User: The target is lysine-specific demethylase 6A from Polyphaga, and the binder is a nanobody.

Target sequence: MSKTTSRAEDTDDISMTAQELHVLSELDSRQYGFLLLNLPENSKKKALVQKAVKYLQMMVVQARRQQKVQNENEPNNCQMKNISIDPKTWVKLGHFHLLLEDYRKALSAYQMFYKTQAENHWQDTTFLYGLGLVYFHFNAFQW

Starting nanobody: EVQLVESGGGVVQPGGSLRLSCVASRIPYTIDIMAWYRQTPGNQRDWLATIIDDGNLYYADSVKGRFTVSRDNAKNTVYLQMNSLRPEDTALYYCRDLLYDYWGQGTLVTVSS

A model of the two together, with the target as the first chain:
Amino acid sequence: MSKTTSRAEDTDDISMTAQELHVLSELDSRQYGFLLLNLPENSKKKALVQKAVKYLQMMVVQARRQQKVQNENEPNNCQMKNISIDPKTWVKLGHFHLLLEDYRKALSAYQMFYKTQAENHWQDTTFLYGLGLVYFHFNAFQW
Amino acid sequence: EVQLVESGGGVVQPGGSLRLSCVASRIPYTIDIMAWYRQTPGNQRDWLATIIDDGNLYYADSVKGRFTVSRDNAKNTVYLQMNSLRPEDTALYYCRDLLYDYWGQGTLVTVSS
């Protein structure tokens, strides 16, 4: 059991400068294989991508936690279902996880994007490319 | 199609302990940000604990010091260790992936003498 640092790593501490957001906005599946985040010279950019993942994930978690889980009353469920998470969150998480080479988490995020954008996902070329890269990874390795 | 399966519930005397497990059984899905909830009849599900990673653990005040959440990523499993159990801890216990909004079916814990 370890719970030593939970307060010091509170997600409310996550902030980003405009320059950091700009750098992140240019990252997608097309940089996979070219931007090697695990190399020492990319450690600052890797940390920035990891920070972005934490930020986006905490936004999703906060949205879900605001929804009280009392699903016995169906009329109120329609209102609760309108806690909206921007679908672009899922594709960005997919891209960032892919660039971090976390293929299982990349797949989960891309699949959520597919689920939320069922009619329009085929128009997002970086999504399609990223998903293809993830499936290639699983086909090349035992899973 | 993702399955979260809770286990380890049962009947225990006050002051006793139980360890609940929540296993994700569909590859390539991996557990991520996981939480435990509980529900008594006629009430909404109450949040108990969240684990983001081994160093980021959060607890509801009602269970701090008595319940501990942990994870074993190699087994795709999250645990809830429940100590110093009280009759008011009697409930159906659920795990949830907070990121992708998956729920298990629940495991029943009964604390009675």

Where does the nanobody sit?

Advisor: It lies across a helical surface where basic target residues, including R64, R104 and K105, mix with hydrophobic ones such as V61, W90 and M112. Its CDR1 and CDR3 loops provide most of the contact. Every structure here, like every rise, fall or unchanged result, is computed rather than measured. Numbering runs sequentially along each chain, without an antibody scheme, and each mutant is built from and compared with the running best.

User: What does Y100S in CDR3 do?

Advisor: Predicted affinity falls sharply. The tyrosine rests against target W90, S108, A109 and M112, whereas the serine mutant cannot be placed reliably. Serine is much smaller, so the starting design probably loses packing that it depends on.

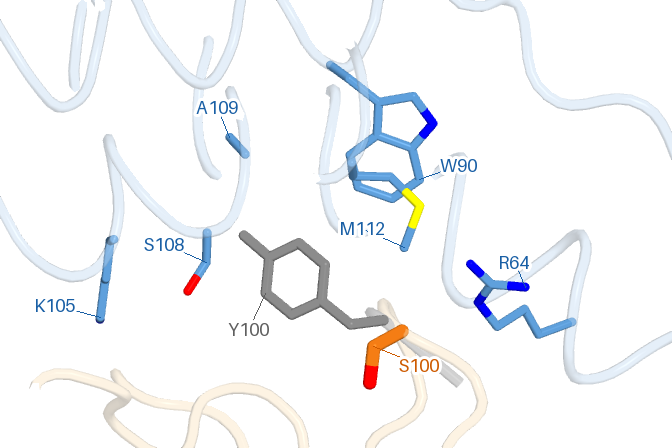
Y100S is laid onto the earlier pose near target W90, S108, A109 and M112, with the old side chain gray, the new one orange and target residues blue. These views use one predicted model apiece and draw its polar contacts as dashes; the text follows the consensus of the predictions, so the two can differ.

User: And D101I, next door?

Advisor: This brings a large fall in predicted affinity. The aspartate lies against target R64 and forms a salt bridge with it. Isoleucine cannot pair with that positive charge, which may be why no dependable pose emerges.

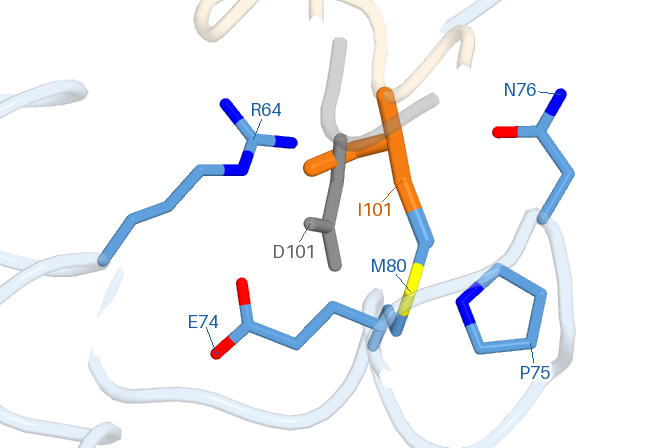
D101I is shown with target R64, E74, P75, N76 and M80.

User: How does Y29Q in CDR1 fare?

Advisor: Predicted affinity falls. Tyrosine and glutamine both merely graze target S108, so their own contacts do not explain it. The nanobody shifts, separating its Q44 from target Q70 and its Y100 from target A109, which suggests the tyrosine helps position the binder indirectly.

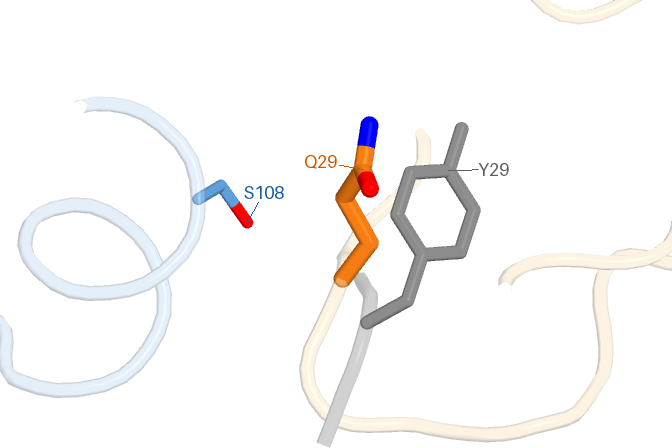
Y29Q appears beside target S108.

User: What about L99D in CDR3?

Advisor: It lowers predicted affinity steeply. Leucine touches target Q57 and V60 while its backbone hydrogen-bonds to target R64. With aspartate, the placement is uncertain. Burying a charge beside valine is probably costly, even with an arginine nearby.

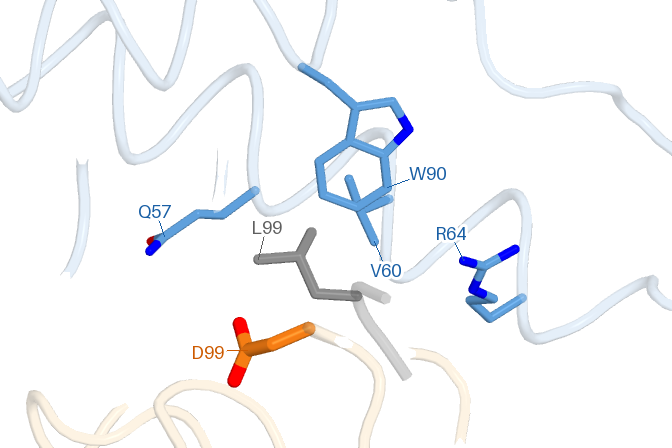
L99D is drawn among target Q57, V60, R64 and W90.

User: What happens with Y29W in CDR1 and R96N in CDR3 together?

Advisor: Predicted affinity goes down. Tryptophan only brushes target S108, as tyrosine does, while asparagine gives up the arginine's packing against target R64. The pose moves, and framework residues Q44 and W103 lose target Q70 and V69, respectively. Either substitution could be responsible.

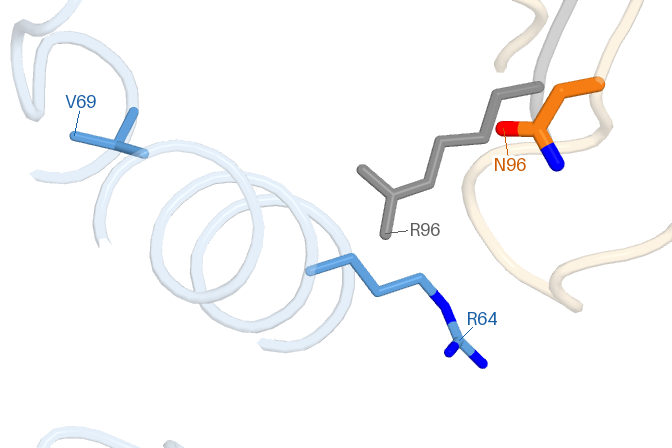
R96N is shown with target R64 and V69.

User: And D32R in CDR1 with L99V?

Advisor: The pair lowers predicted affinity, and the nanobody adopts a different pose. Binder D32 forms a salt bridge with target K105, but the arginine only skims target Y55. Valine leaves the leucine's site to lie against target L24 and K92, with a backbone hydrogen bond to the latter. Charge reversal beside a lysine could drive the move, though the shorter valine may contribute.

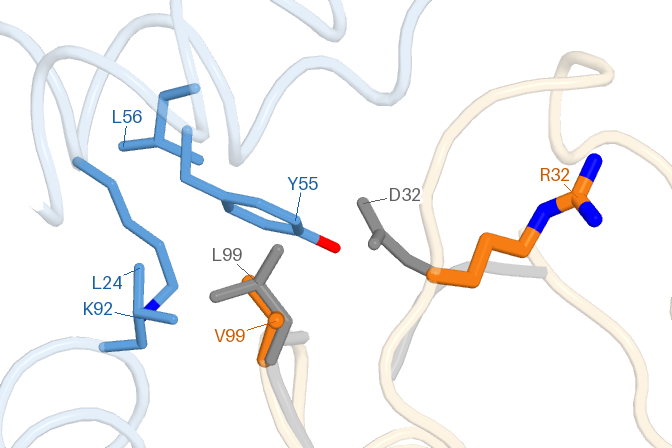
L99V and D32R appear with target L24, Y55, L56 and K92, with the old binder laid onto the new pose.

User: What does P28H in CDR1 do?

Advisor: Predicted affinity rises, and this mutant replaces the start as the running best. Proline contacts target R104, L107 and F138, while histidine keeps only F138. However, the pose adjusts so that binder T30 meets target K105 and binder Q44 meets target V69. Releasing proline's backbone constraint may let the loop settle more favorably.

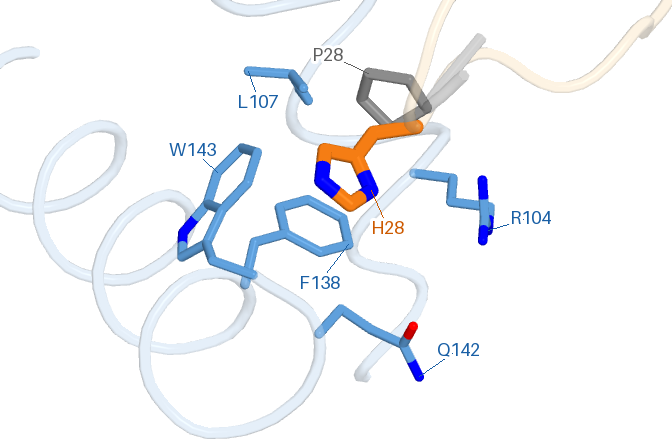
P28H is drawn with target R104, L107, F138, Q142 and W143.

User: How does Y100E fare on that background?

Advisor: Predicted affinity drops a long way. The tyrosine's packing against target W90, S108, A109 and M112 gives way to an uncertain pose. In this background, a charged, flexible glutamate seems unable to stand in for the ring.

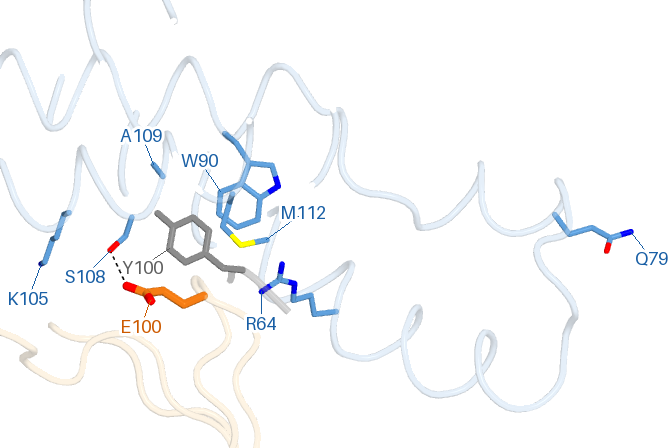
Y100E is shown with target residues including W90, S108, A109 and M112.

User: What about L99P?

Advisor: Here predicted affinity falls. Proline retains target Q57 and the backbone hydrogen bond to target R64, but trades target V60 for V61. As the pose shifts, binder H28 and T30 lose their packing, binder Y29 meets target K105, and binder R26 presses against the similarly charged target R104. The rigid ring may alter CDR3 enough to disturb how CDR1 sits.

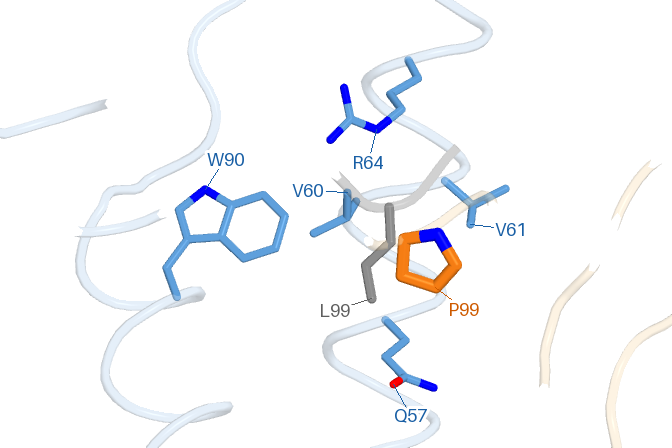
L99P appears among target Q57, V60, V61, R64 and W90.

User: And Y59H in CDR2 with L99I?

Advisor: Together they raise predicted affinity, and both join P28H in the running best. Isoleucine keeps the leucine's contacts with target Q57, V60 and R64 and also reaches target W90. Binder position 59 has no lasting contact before or after. A shift takes binder Q44 off target V69 and binder Y100 off target A109. A better hydrophobic fit at 99 is plausible, but neither substitution is tested alone.

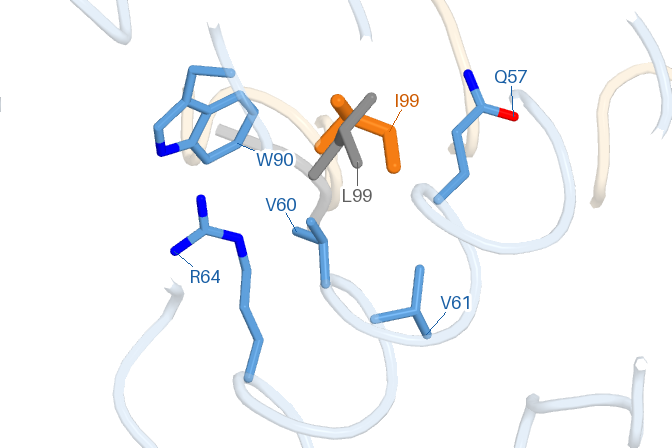
L99I is drawn with target Q57, V60, V61, R64 and W90.

User: What does T30S in CDR1 do?

Advisor: Predicted affinity stays about level, so the running best keeps threonine. Packing against target R104 and K105 is replaced by a backbone hydrogen bond to K105. In the shifted pose, binder Y29 meets that lysine and binder R26 lies against target R104, despite their like charges. Binder H28 loses target F138, binder Y100 loses target M112, and binder D32 loses its salt bridge. These changes may roughly cancel.

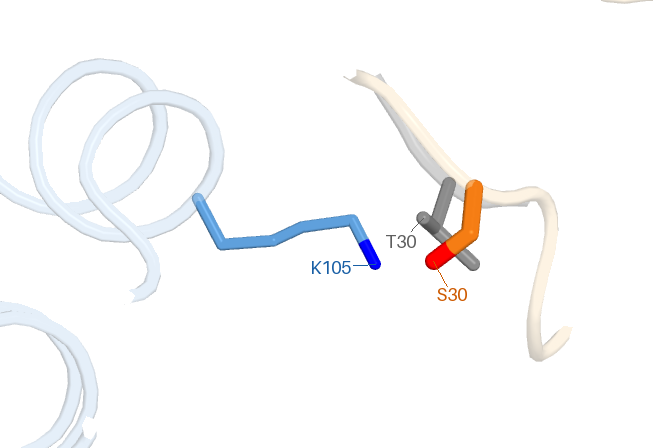
T30S is shown beside target K105, with the old binder laid onto the new pose.

User: How about D32Q in CDR1 with L98M in CDR3?

Advisor: Predicted affinity rises, and both enter the running best. Glutamine gives up the salt bridge to target K105 but still lies against it and still hydrogen-bonds to target Q57. Methionine preserves the leucine's contact with target V61 and backbone bond to target R64, and its longer chain reaches target R65. With the accompanying shift, binder I99 leaves target V60, while binder Y100 regains target A109 and hydrogen-bonds to its backbone. This mutant alone cannot divide the credit.

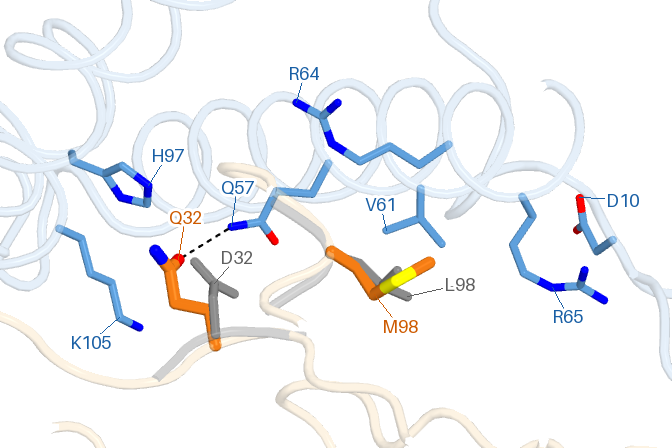
L98M and D32Q appear with target residues including Q57, V61, R64, R65 and K105.

User: What if H28P and M98L restore those starting residues?

Advisor: Predicted affinity falls heavily. In the running best, histidine touches target F138 and methionine spans target V61 and R65. The double reversion has no trustworthy pose, so the loss cannot be traced to a particular contact or substitution.

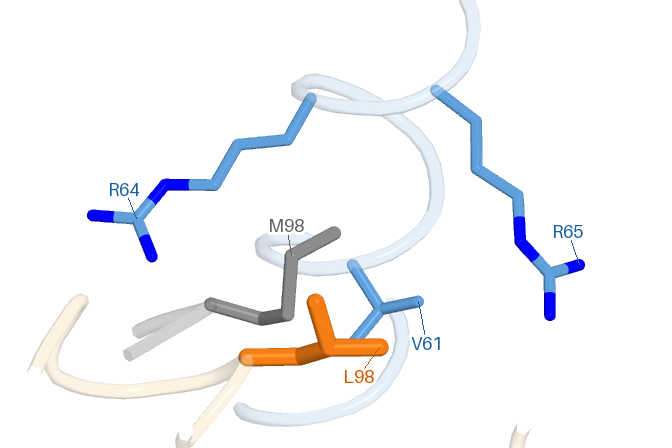
M98L is drawn with target V61, R64 and R65.

User: And Y29A in CDR1 with D54G in CDR2?

Advisor: A steep fall in predicted affinity follows. The tyrosine only grazes target R104 and S108, while the aspartate forms a salt bridge with target K54. The mutant cannot be positioned reliably. Losing the charge pair, or loosening either loop with a small residue, could account for that.

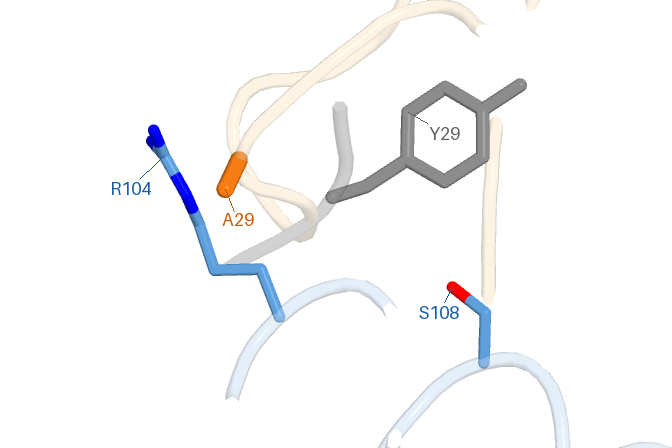
Y29A is laid onto the earlier pose beside target R104 and S108.

User: What happens with H59L and Y100E together?

Advisor: Predicted affinity is about unchanged, and the running best stays as it is. Binder position 59 still makes no stable contact. Glutamate loses target W90 and A109 but keeps target M112 and hydrogen-bonds to target S108. The pose adjusts: binder Q32 switches its hydrogen bond from target Q57 to S108, binder D53 bonds to Q57 as binder I99 leaves it, and binder M98 settles against target R64. These contacts may compensate for the ring. The contrast with the earlier Y100E mutant could reflect H59L or the substitutions adopted in between.

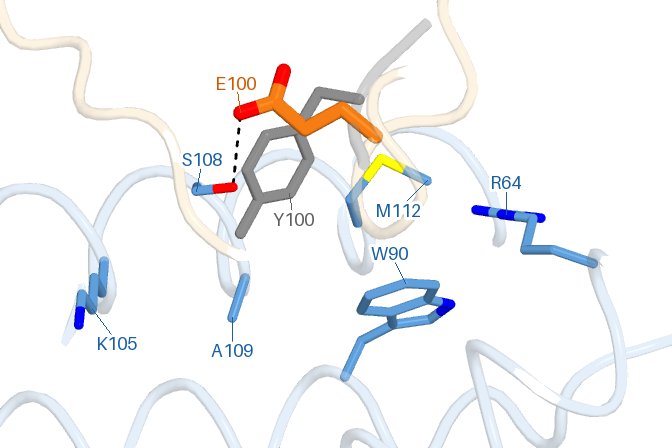
Y100E appears with target R64, W90, K105, S108, A109 and M112.

User: What does M98L do by itself?

Advisor: Predicted affinity falls sharply. Leucine keeps the backbone hydrogen bond to target R64, but the pose shifts and the packing against target V61 and R65 disappears. This isolates methionine as important in this background, probably because its long, unbranched chain can lie along both the valine and the arginine's hydrocarbon stem.

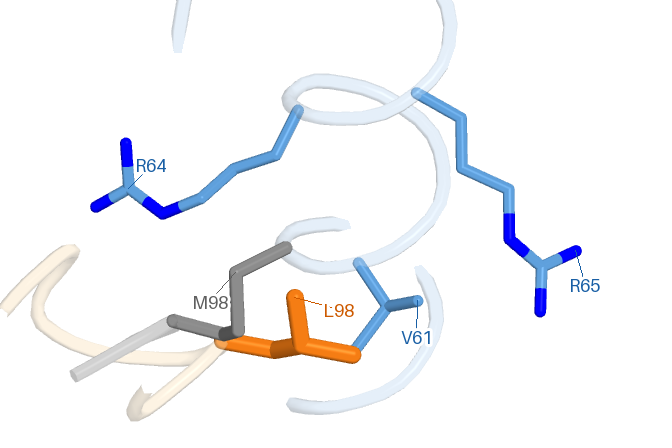
M98L is shown beside target V61, R64 and R65.

User: And T30S on the present running best?

Advisor: There is little change in predicted affinity, and threonine stays. Threonine touches target R104 and K105, whereas serine, in a shifted pose, holds only R104. As before, the extra methyl group appears dispensable.

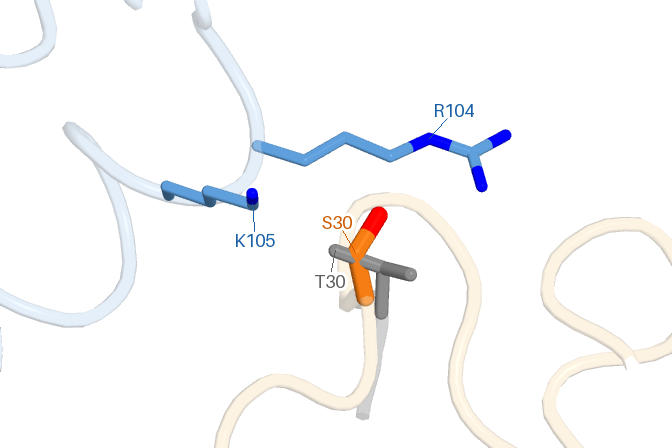
T30S is drawn with target R104 and K105.

User: How do Y29R and I33R in CDR1 fare?

Advisor: They lower predicted affinity greatly. Isoleucine sits against target Q57 and V61, and tyrosine lightly brushes target R104 and S108. With both arginines, no reliable pose is found. Added positive charge near a basic surface and lost hydrophobic packing are both plausible causes, and the substitutions' effects cannot be separated.

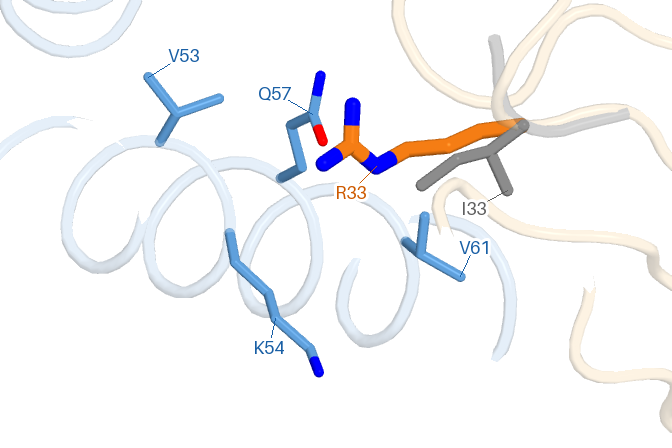
I33R is laid onto the earlier pose near target V53, K54, Q57 and V61.

User: Which design is best overall?

Advisor: It carries P28H, D32Q, Y59H, L98M and L99I. Its predicted affinity is far above that of the start, and its interface is modelled with confidence.

Final nanobody: EVQLVESGGGVVQPGGSLRLSCVASRIHYTIQIMAWYRQTPGNQRDWLATIIDDGNLYHADSVKGRFTVSRDNAKNTVYLQMNSLRPEDTALYYCRDMIYDYWGQGTLVTVSS

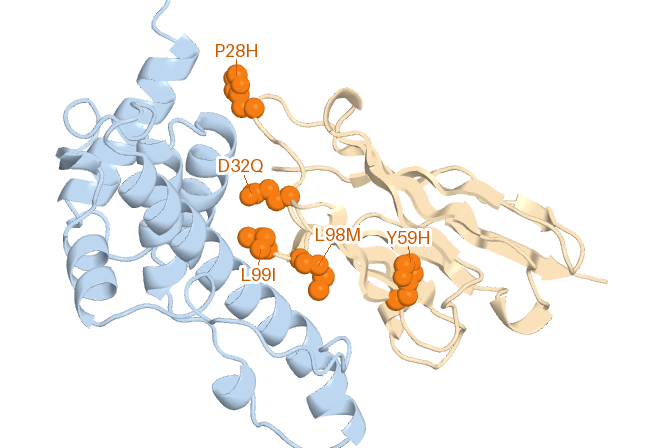
The whole final complex has the target in pale blue, the binder in pale orange and the side chains that differ from the start as orange spheres.

User: What does this target want from a binder?

Advisor: The predictions favor a CDR3 that combines hydrophobic packing with a well-placed acid. That means methionine at 98 across target V61 and R65, isoleucine or leucine at 99 beside target Q57, and aspartate at 101 paired with target R64, which also hydrogen-bonds to the loop's backbone. Tyrosine at 100 suits the patch around target W90 and M112, with glutamate tolerated in only one of the settings tried.

In CDR1, they favor histidine over proline at 28 and tyrosine over glutamine at 29, and accept threonine or serine at 30. Binder Q32, I33 and D54 offer a hydrogen bond, hydrophobic packing and a salt bridge, respectively, though the evidence for each comes from paired substitutions.

The predictions argue against returning to leucine at 98, or placing aspartate or proline at 99, serine at 100 or isoleucine at 101. More tentatively, they also argue against adding arginines to CDR1, which faces an already basic surface.